Side-chain swaps in a nanobody against a DUF4286 family protein

A single tryptophan, set in a helix, distinguished the binding site on the target, a DUF4286 family protein from Bacteroidota. Around it, helices and strands presented a mix of aromatic, aliphatic and polar side chains. None of the binders described here was made or assayed, and all structures and binding effects were predicted.

Target sequence: MIIERNVFQLRFGTAKESIQIWKEILDEAKKSNMHTPEIRLLTDISGRAYTLVMEIHLKSFTDINPKNTLWVSSPRFQELYRKFVPLCESAVREYYKIEQLI

Starting nanobody: EVQLVESGGGLVQPGGSLRLSCTASGMTHPIHQAGWYRQAPGNQRELAATIVKDRLIYYADSVKGRFTISRDKNTVYLQMNSLKPEDTAVYYCHLRVEIDFFYFEDYWGQGTQVTVSS

Backbone model:
């Protein structure tokens, strides 16, 4: 019902490395046997170049109990995220309500 | 150091109303999410209502239409109307504070008892 869109503007030349780090992040989250929401990793086909989007699809905020969303707080996530930060110029977090699915 | 002070709990008859408040002090980072959880004896703590970035509001189905969450700066309120015995629980204020883009800290109040009985 809710989409959290994390929109990253990457430094020029860092797209491949950034994508690899995020693929590893998501792979580790899937393996962890934690409550992991549905996640989409997107890159620009047109528009602003070097744009990486990580979307989290949430049923409700009852699924965002701090104890039940441990994948973001895990030491492995934080280690990989720290490698990503210097590749990123800016980040914006956006929330969207899904009004209808067809 | 962040501190949460809750008030407004108590004993009320079925159909009555209570207004909970929770004031945060010592804030050095923005509030990302504020809410109220509740825990009845023998049950797990459950989310009753939450507000994210002052715009996105969620209510549990069991309280929808009866409870209203609002926030004014560092104070979060829960207006509870048409109270039922099933609403009897300890209510906990919750803040999620954004320290960094993917690093949040969660703060919990000590809890305030709400008892609905005739």

Residues were numbered sequentially along each chain, not by an antibody scheme. Every swap was in the binder, and each candidate was compared with the reference, the best design up to that point, initially the starting nanobody.

Candidate 1. L56Y replaced a CDR2 leucine that rested on target I2, F61 and Y95. The predicted effect on binding was inconsequential. The tyrosine touched only F61, and binder T50 lost its contact with that ring. The full set of leucine contacts was apparently dispensable.

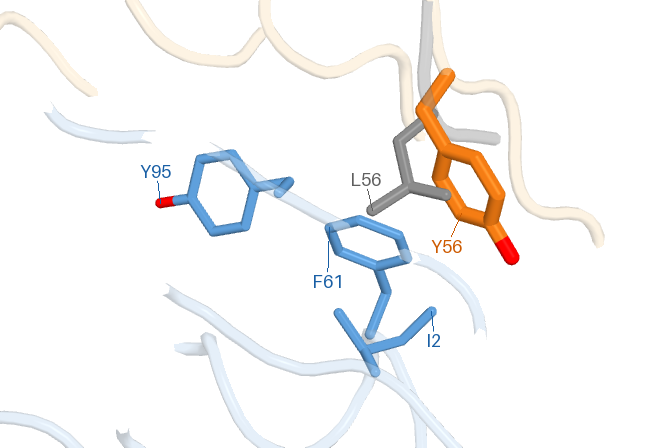
L56Y near target I2, F61 and Y95, with the old side chain gray, the new one orange and target residues blue. Throughout, dashed lines are the polar contacts of just the one model drawn; the discussion ignores those that don't recur across predictions.

Candidate 2. R96K changed a CDR3 arginine that grazed target I64 and T69. As a variant of the reference, it was predicted to bind equally well. The lysine brushed only T69. Keeping the charge at such a lightly engaged position probably left little to gain or lose.

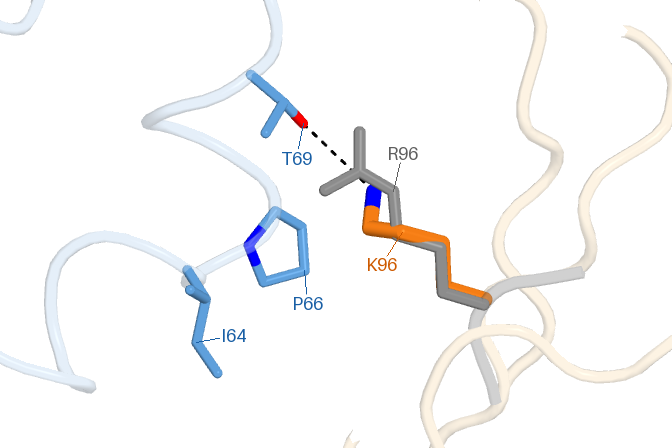
R96K with target I64, P66 and T69.

Candidate 3. F101M altered a CDR3 phenylalanine that lay against target N6, F8, A91, V92 and R93 and hydrogen-bonded to R93 through its backbone. Computed affinity stayed flat. Methionine kept all these contacts, suggesting that a long nonpolar chain could stand in for the ring. Elsewhere, binder Q33 and Y37 engaged the target's I64 to P66 stretch, while binder T50 and V52 lost contacts.

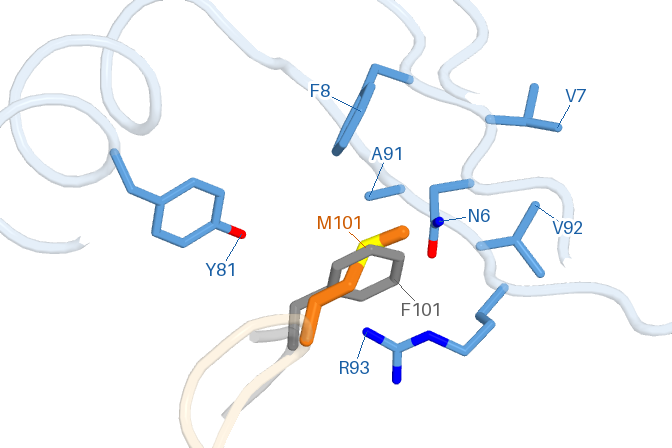
F101M among target N6, F8, A91, V92 and R93.

Candidate 4. Y58L replaced a CDR2 tyrosine that leaned on target F61. According to the model, it probably did not alter affinity. Leucine touched both F61 and I64, and binder Q33, Y37, T50 and V52 shifted as in the preceding candidate. These gains and losses may have balanced.

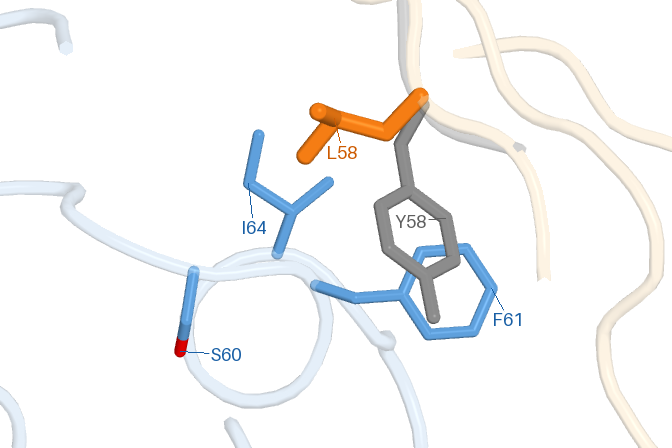
Y58L near target S60, F61 and I64, with the old binder overlaid on the new pose.

Candidate 5. L56I put a branched isomer in place of the leucine on target I2, F61 and Y95. The predicted verdict was neutral. Isoleucine held F61 and Y95 but not I2, and binder T50 again left F61. Position 56 appeared tolerant of changes in shape.

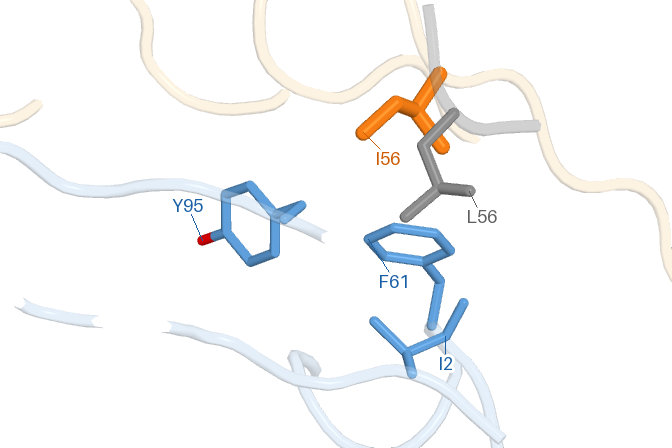
L56I with target I2, F61 and Y95.

Candidate 6. F101T and D106E changed the phenylalanine on the target strands around F8 and A91, and a CDR3 aspartate touching target P66. This variant was predicted to be a far weaker binder than the reference. It yielded no reliable pose. A small polar threonine might have covered the strand surface poorly, but the swaps were not separated.

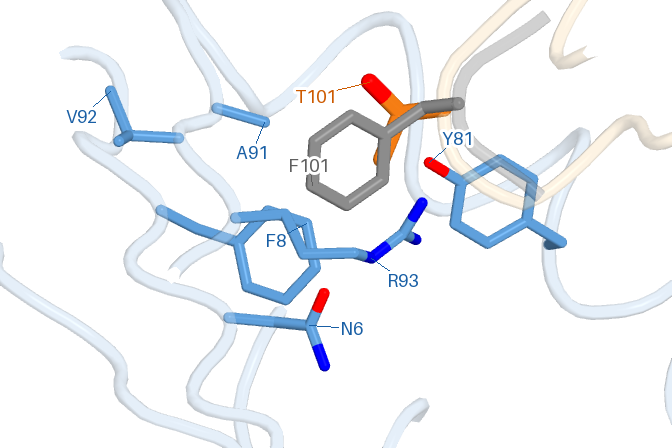
F101T with target N6, F8, Y81, A91, V92 and R93.

Candidate 7. L56F and F102Y were combined. Binder L56 touched target I2, F61 and Y95, while F102, in CDR3, sat among target N6, F8, W22, M54, F77 and Y81, its backbone bonded to Q78. Computed affinity fell sharply, and the complex could not be placed with confidence. Because position 56 had accepted an aromatic residue before, the added hydroxyl in the largely nonpolar W22 pocket was the likelier, though unproven, cause.

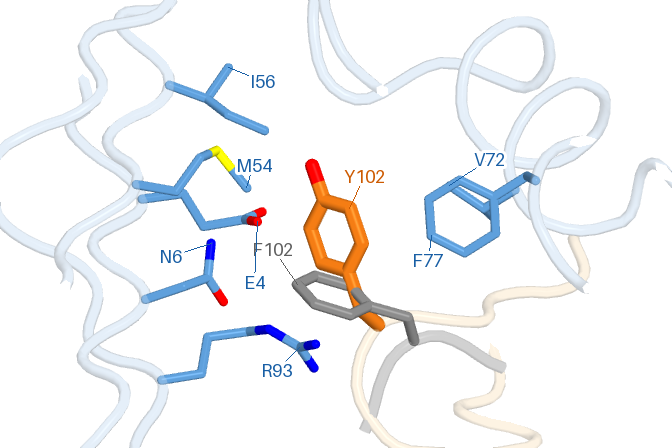
F102Y near target N6, M54, V72 and F77.

Candidate 8. Y58F removed the hydroxyl from the tyrosine resting on target F61. The model indicated that it probably raised affinity. The phenylalanine reached target I2 and I64 as well as F61, so a wholly nonpolar ring seemed to suit this hydrophobic patch. Binder Q33 gained contacts with target I64 and P66, H32 moved from target Y95 to R93, and T50 and V52 left F61. This candidate became the reference.

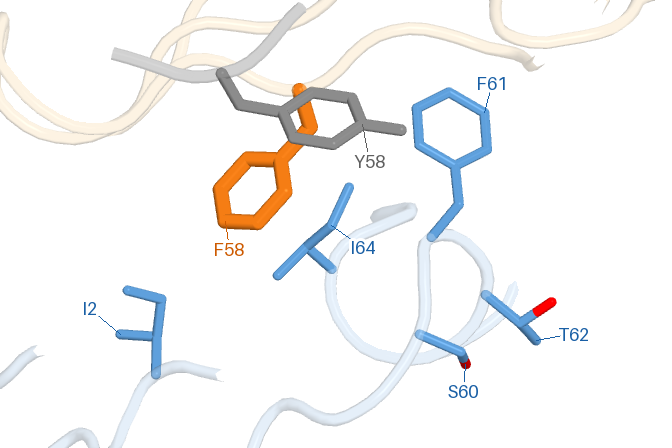
Y58F beside target I2, F61 and I64.

Candidate 9. F102M and F104K replaced two CDR3 phenylalanines, one in the target's W22 pocket and one against target V72. The pair was predicted to be strongly beneficial. M102 kept the pocket contacts, and its backbone hydrogen bond moved from target Q78 to Y81. K104 still touched V72 and added a backbone-to-backbone bond with it, despite lying near the like charge of target R93. Binder R96 also bonded to the backbones of target P66 and T69, and the backbone of binder D100 to target Y81. More flexible side chains may have let the loop settle closer, although neither swap could be credited alone. Both were carried forward.

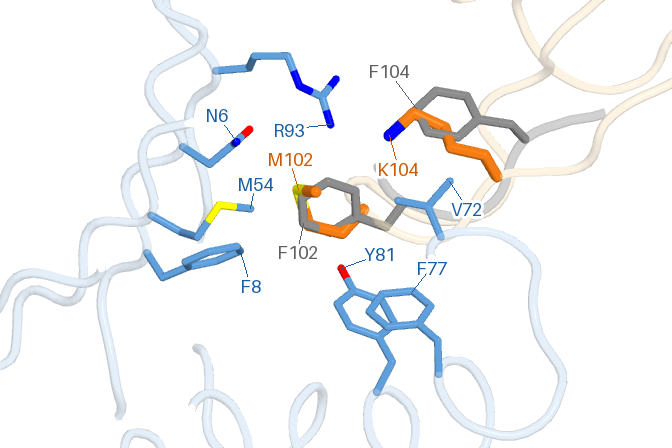
F102M and F104K with target F8, M54, V72, F77, Y81 and R93.

Candidate 10. K53G and L56M changed two CDR2 residues that rested on target Y95, with L56 also touching I2. Relative to the reference, the variant was a stronger binder in the model. G53 made no lasting contact, M56 stayed on Y95, and binder F58 picked up contact with target I2. Glycine may have relaxed the turn, but the contacts did not clearly explain the gain or assign it to either swap. Both entered the reference.

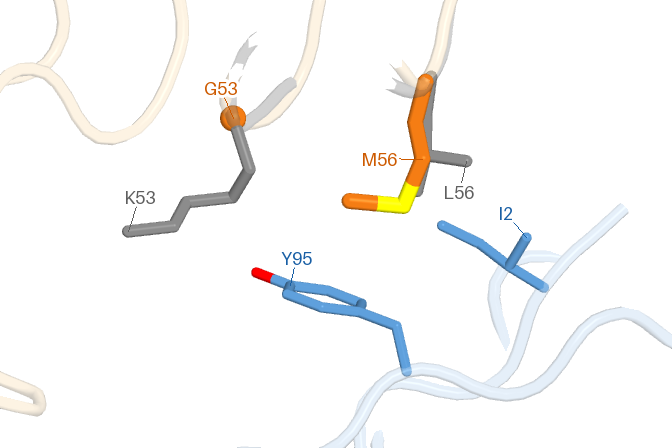
K53G and L56M near target I2 and Y95.

Candidate 11. F58L and Y103E removed two rings. Binder F58 covered target M1, I2, F61 and I64, while Y103, in CDR3, lay along target S73, F77, Q78 and Y81 and hydrogen-bonded to Q78. Predicted affinity dropped steeply. L58 lost M1 and I2. E103 formed a salt bridge with target R82 but gave up S73, F77 and the Q78 bond, and binder K104 lost its backbone bond to V72. The salt bridge apparently could not repay the combined losses.

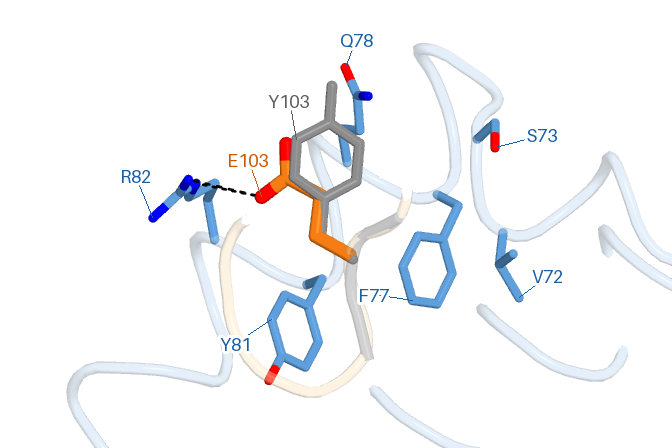
Y103E with target S73, F77, Q78, Y81 and R82.

Candidate 12. E98Q and F101E changed the CDR3 glutamate salt-bridged to target R93 and the phenylalanine on the adjoining strand surface. By the model's estimate, they lowered affinity greatly. No dependable pose emerged. Removing the ion pair and placing a carboxylate by nonpolar F8 and A91 were both plausible causes.

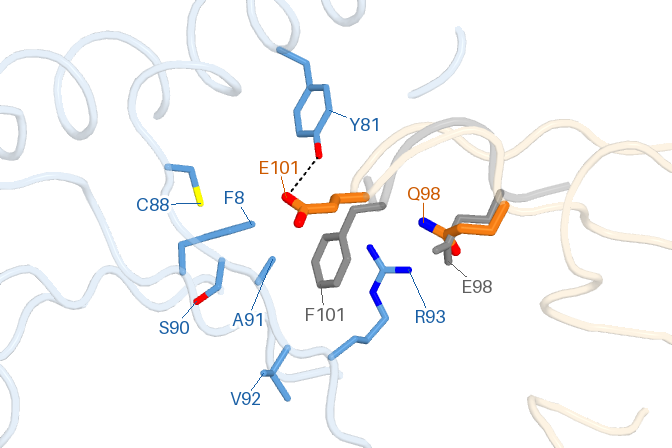
E98Q and F101E near target F8, A91, V92 and R93.

Candidate 13. F58D put an acid in place of the ring on target M1, I2, F61 and I64. It was predicted to be highly detrimental. The aspartate hydrogen-bonded to target S60 and the F61 backbone and touched T62, while binder Y37 lost its bond to target N65. The new polar contacts seemed a poor exchange for covering the hydrophobic patch.

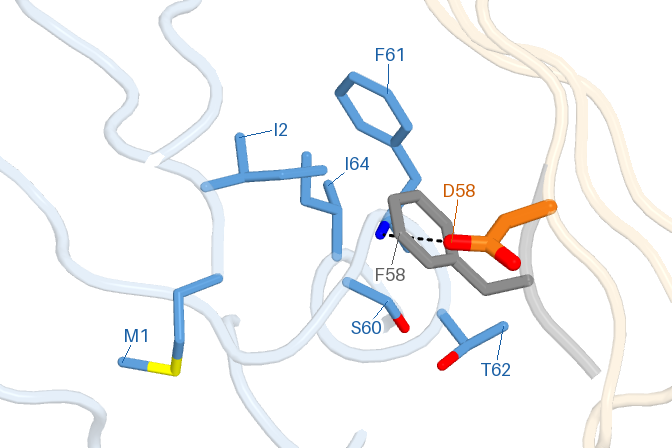
F58D with target M1, I2, S60, F61, T62 and I64.

Candidate 14. F58V tested a small nonpolar residue in place of the same ring. This variant was expected to bind far more weakly than the reference. Valine retained target F61 and I64 but fell short of M1 and I2, even though binder M56 now touched I2. Hydrophobicity alone appeared insufficient without the reach of phenylalanine.

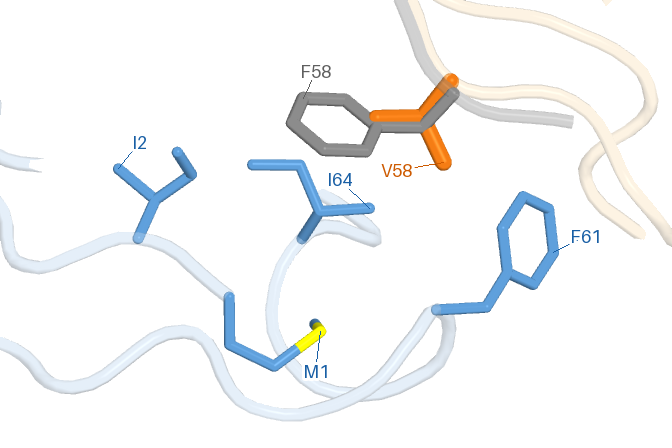
F58V with target M1, I2, F61 and I64.

Candidate 15. F101V shortened the side chain spanning target N6, F8, A91, V92 and R93. Computed affinity went down. Valine kept F8, A91 and the backbone bond to R93 but lost the remaining packing. Binder M102 also left target F8, and Y103 left S73. Given the earlier tolerance of methionine, length probably mattered more here than aromaticity.

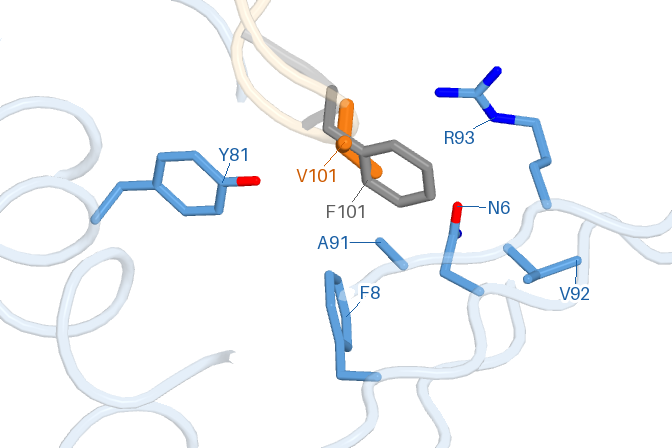
F101V among target N6, F8, A91, V92 and R93.

Candidate 16. H32Y and E105Q changed a CDR1 histidine resting on target R93 and a CDR3 glutamate that skimmed target S73. The model suggested that they reduced affinity. Y32 stayed on R93 and added hydrogen bonds to target E4 and Y95, binder Y37 bonded to the target K67 backbone, and Q105 remained peripheral. These contacts did not account for the decline, and neither swap was isolated.

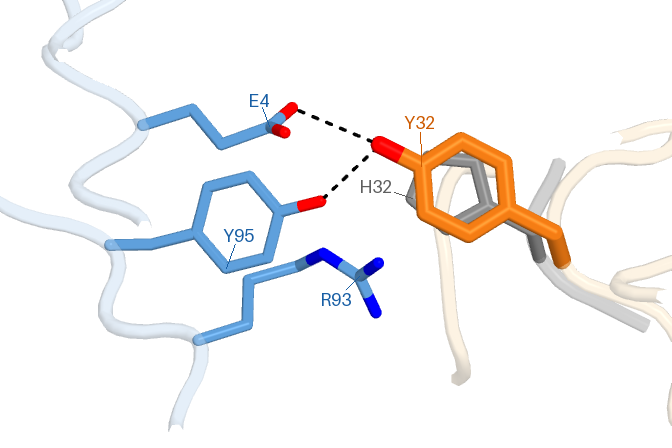
H32Y with target E4, R93 and Y95.

Candidate 17. Y59W enlarged a CDR2 tyrosine that made only glancing contact with target F61. The predicted verdict was detrimental. Tryptophan was just as marginally engaged, so the interface contacts offered no explanation.

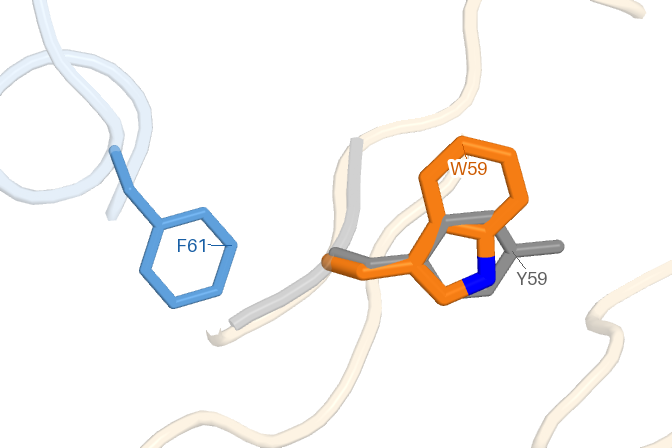
Y59W beside target F61.

Candidate 18. K104Y replaced the lysine that lay on target V72, shared a backbone bond with it and sat close to R93. The variant was predicted to be a much weaker binder than the reference. Tyrosine still touched V72 and hydrogen-bonded to R93, but the backbone bond to V72 disappeared. Binder F101 traded its backbone bond to target R93 for one to Y81, displacing the contacts of binder D100. As the earlier phenylalanine had also lacked the V72 bond, a ring here probably hindered the seating of CDR3, outweighing any relief of charge repulsion.

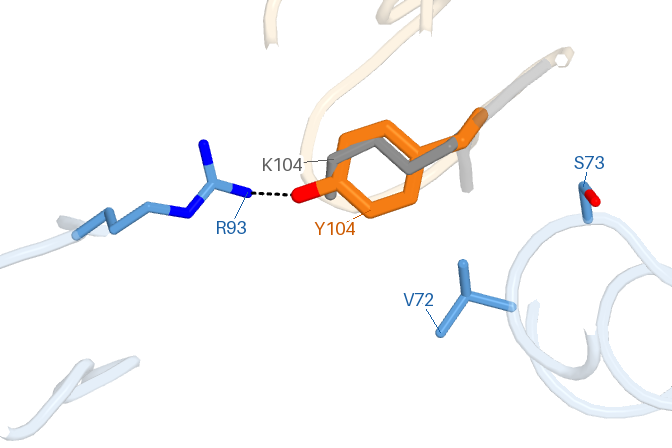
K104Y with target V72, S73 and R93.

The best design overall was candidate 10, carrying K53G, L56M, Y58F, F102M and F104K. It was predicted to bind far better than the starting nanobody, with a confidently modelled interface.

Final nanobody: EVQLVESGGGLVQPGGSLRLSCTASGMTHPIHQAGWYRQAPGNQRELAATIVGDRMIFYADSVKGRFTISRDKNTVYLQMNSLKPEDTAVYYCHLRVEIDFMYKEDYWGQGTQVTVSS

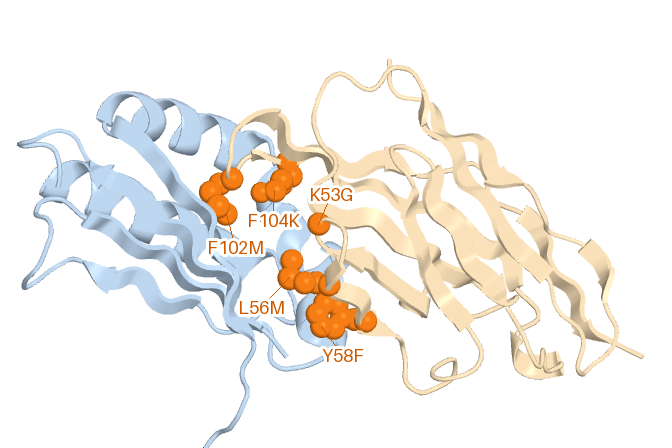
The final complex, with the target pale blue, the binder pale orange and side chains that differ from the start as orange spheres.

The predictions favored a binder that covered two largely hydrophobic regions of the target. On the M1, I2, F61 and I64 patch, they preferred phenylalanine at binder position 58 over tyrosine, and strongly over valine or aspartate. In the region around target F8 and W22, they favored a long nonpolar residue at 101, either phenylalanine or methionine, with methionine at 102 and lysine at 104, the latter two introduced together. Binder Y103 along the target's Q78 helix and E98 paired with target R93 appeared worth keeping, although each was changed only alongside another swap.

Position 56 tolerated several side chains, and the preferred design paired methionine there with glycine at 53. The predictions argued against short or charged residues at 58 and 101, tyrosine at 104, tryptophan at 59 and, less certainly, a hydroxyl in the W22 pocket. Added side-chain hydrogen bonds and salt bridges did not make up for lost nonpolar packing or disturbed CDR3 backbone bonds in the modelled complexes.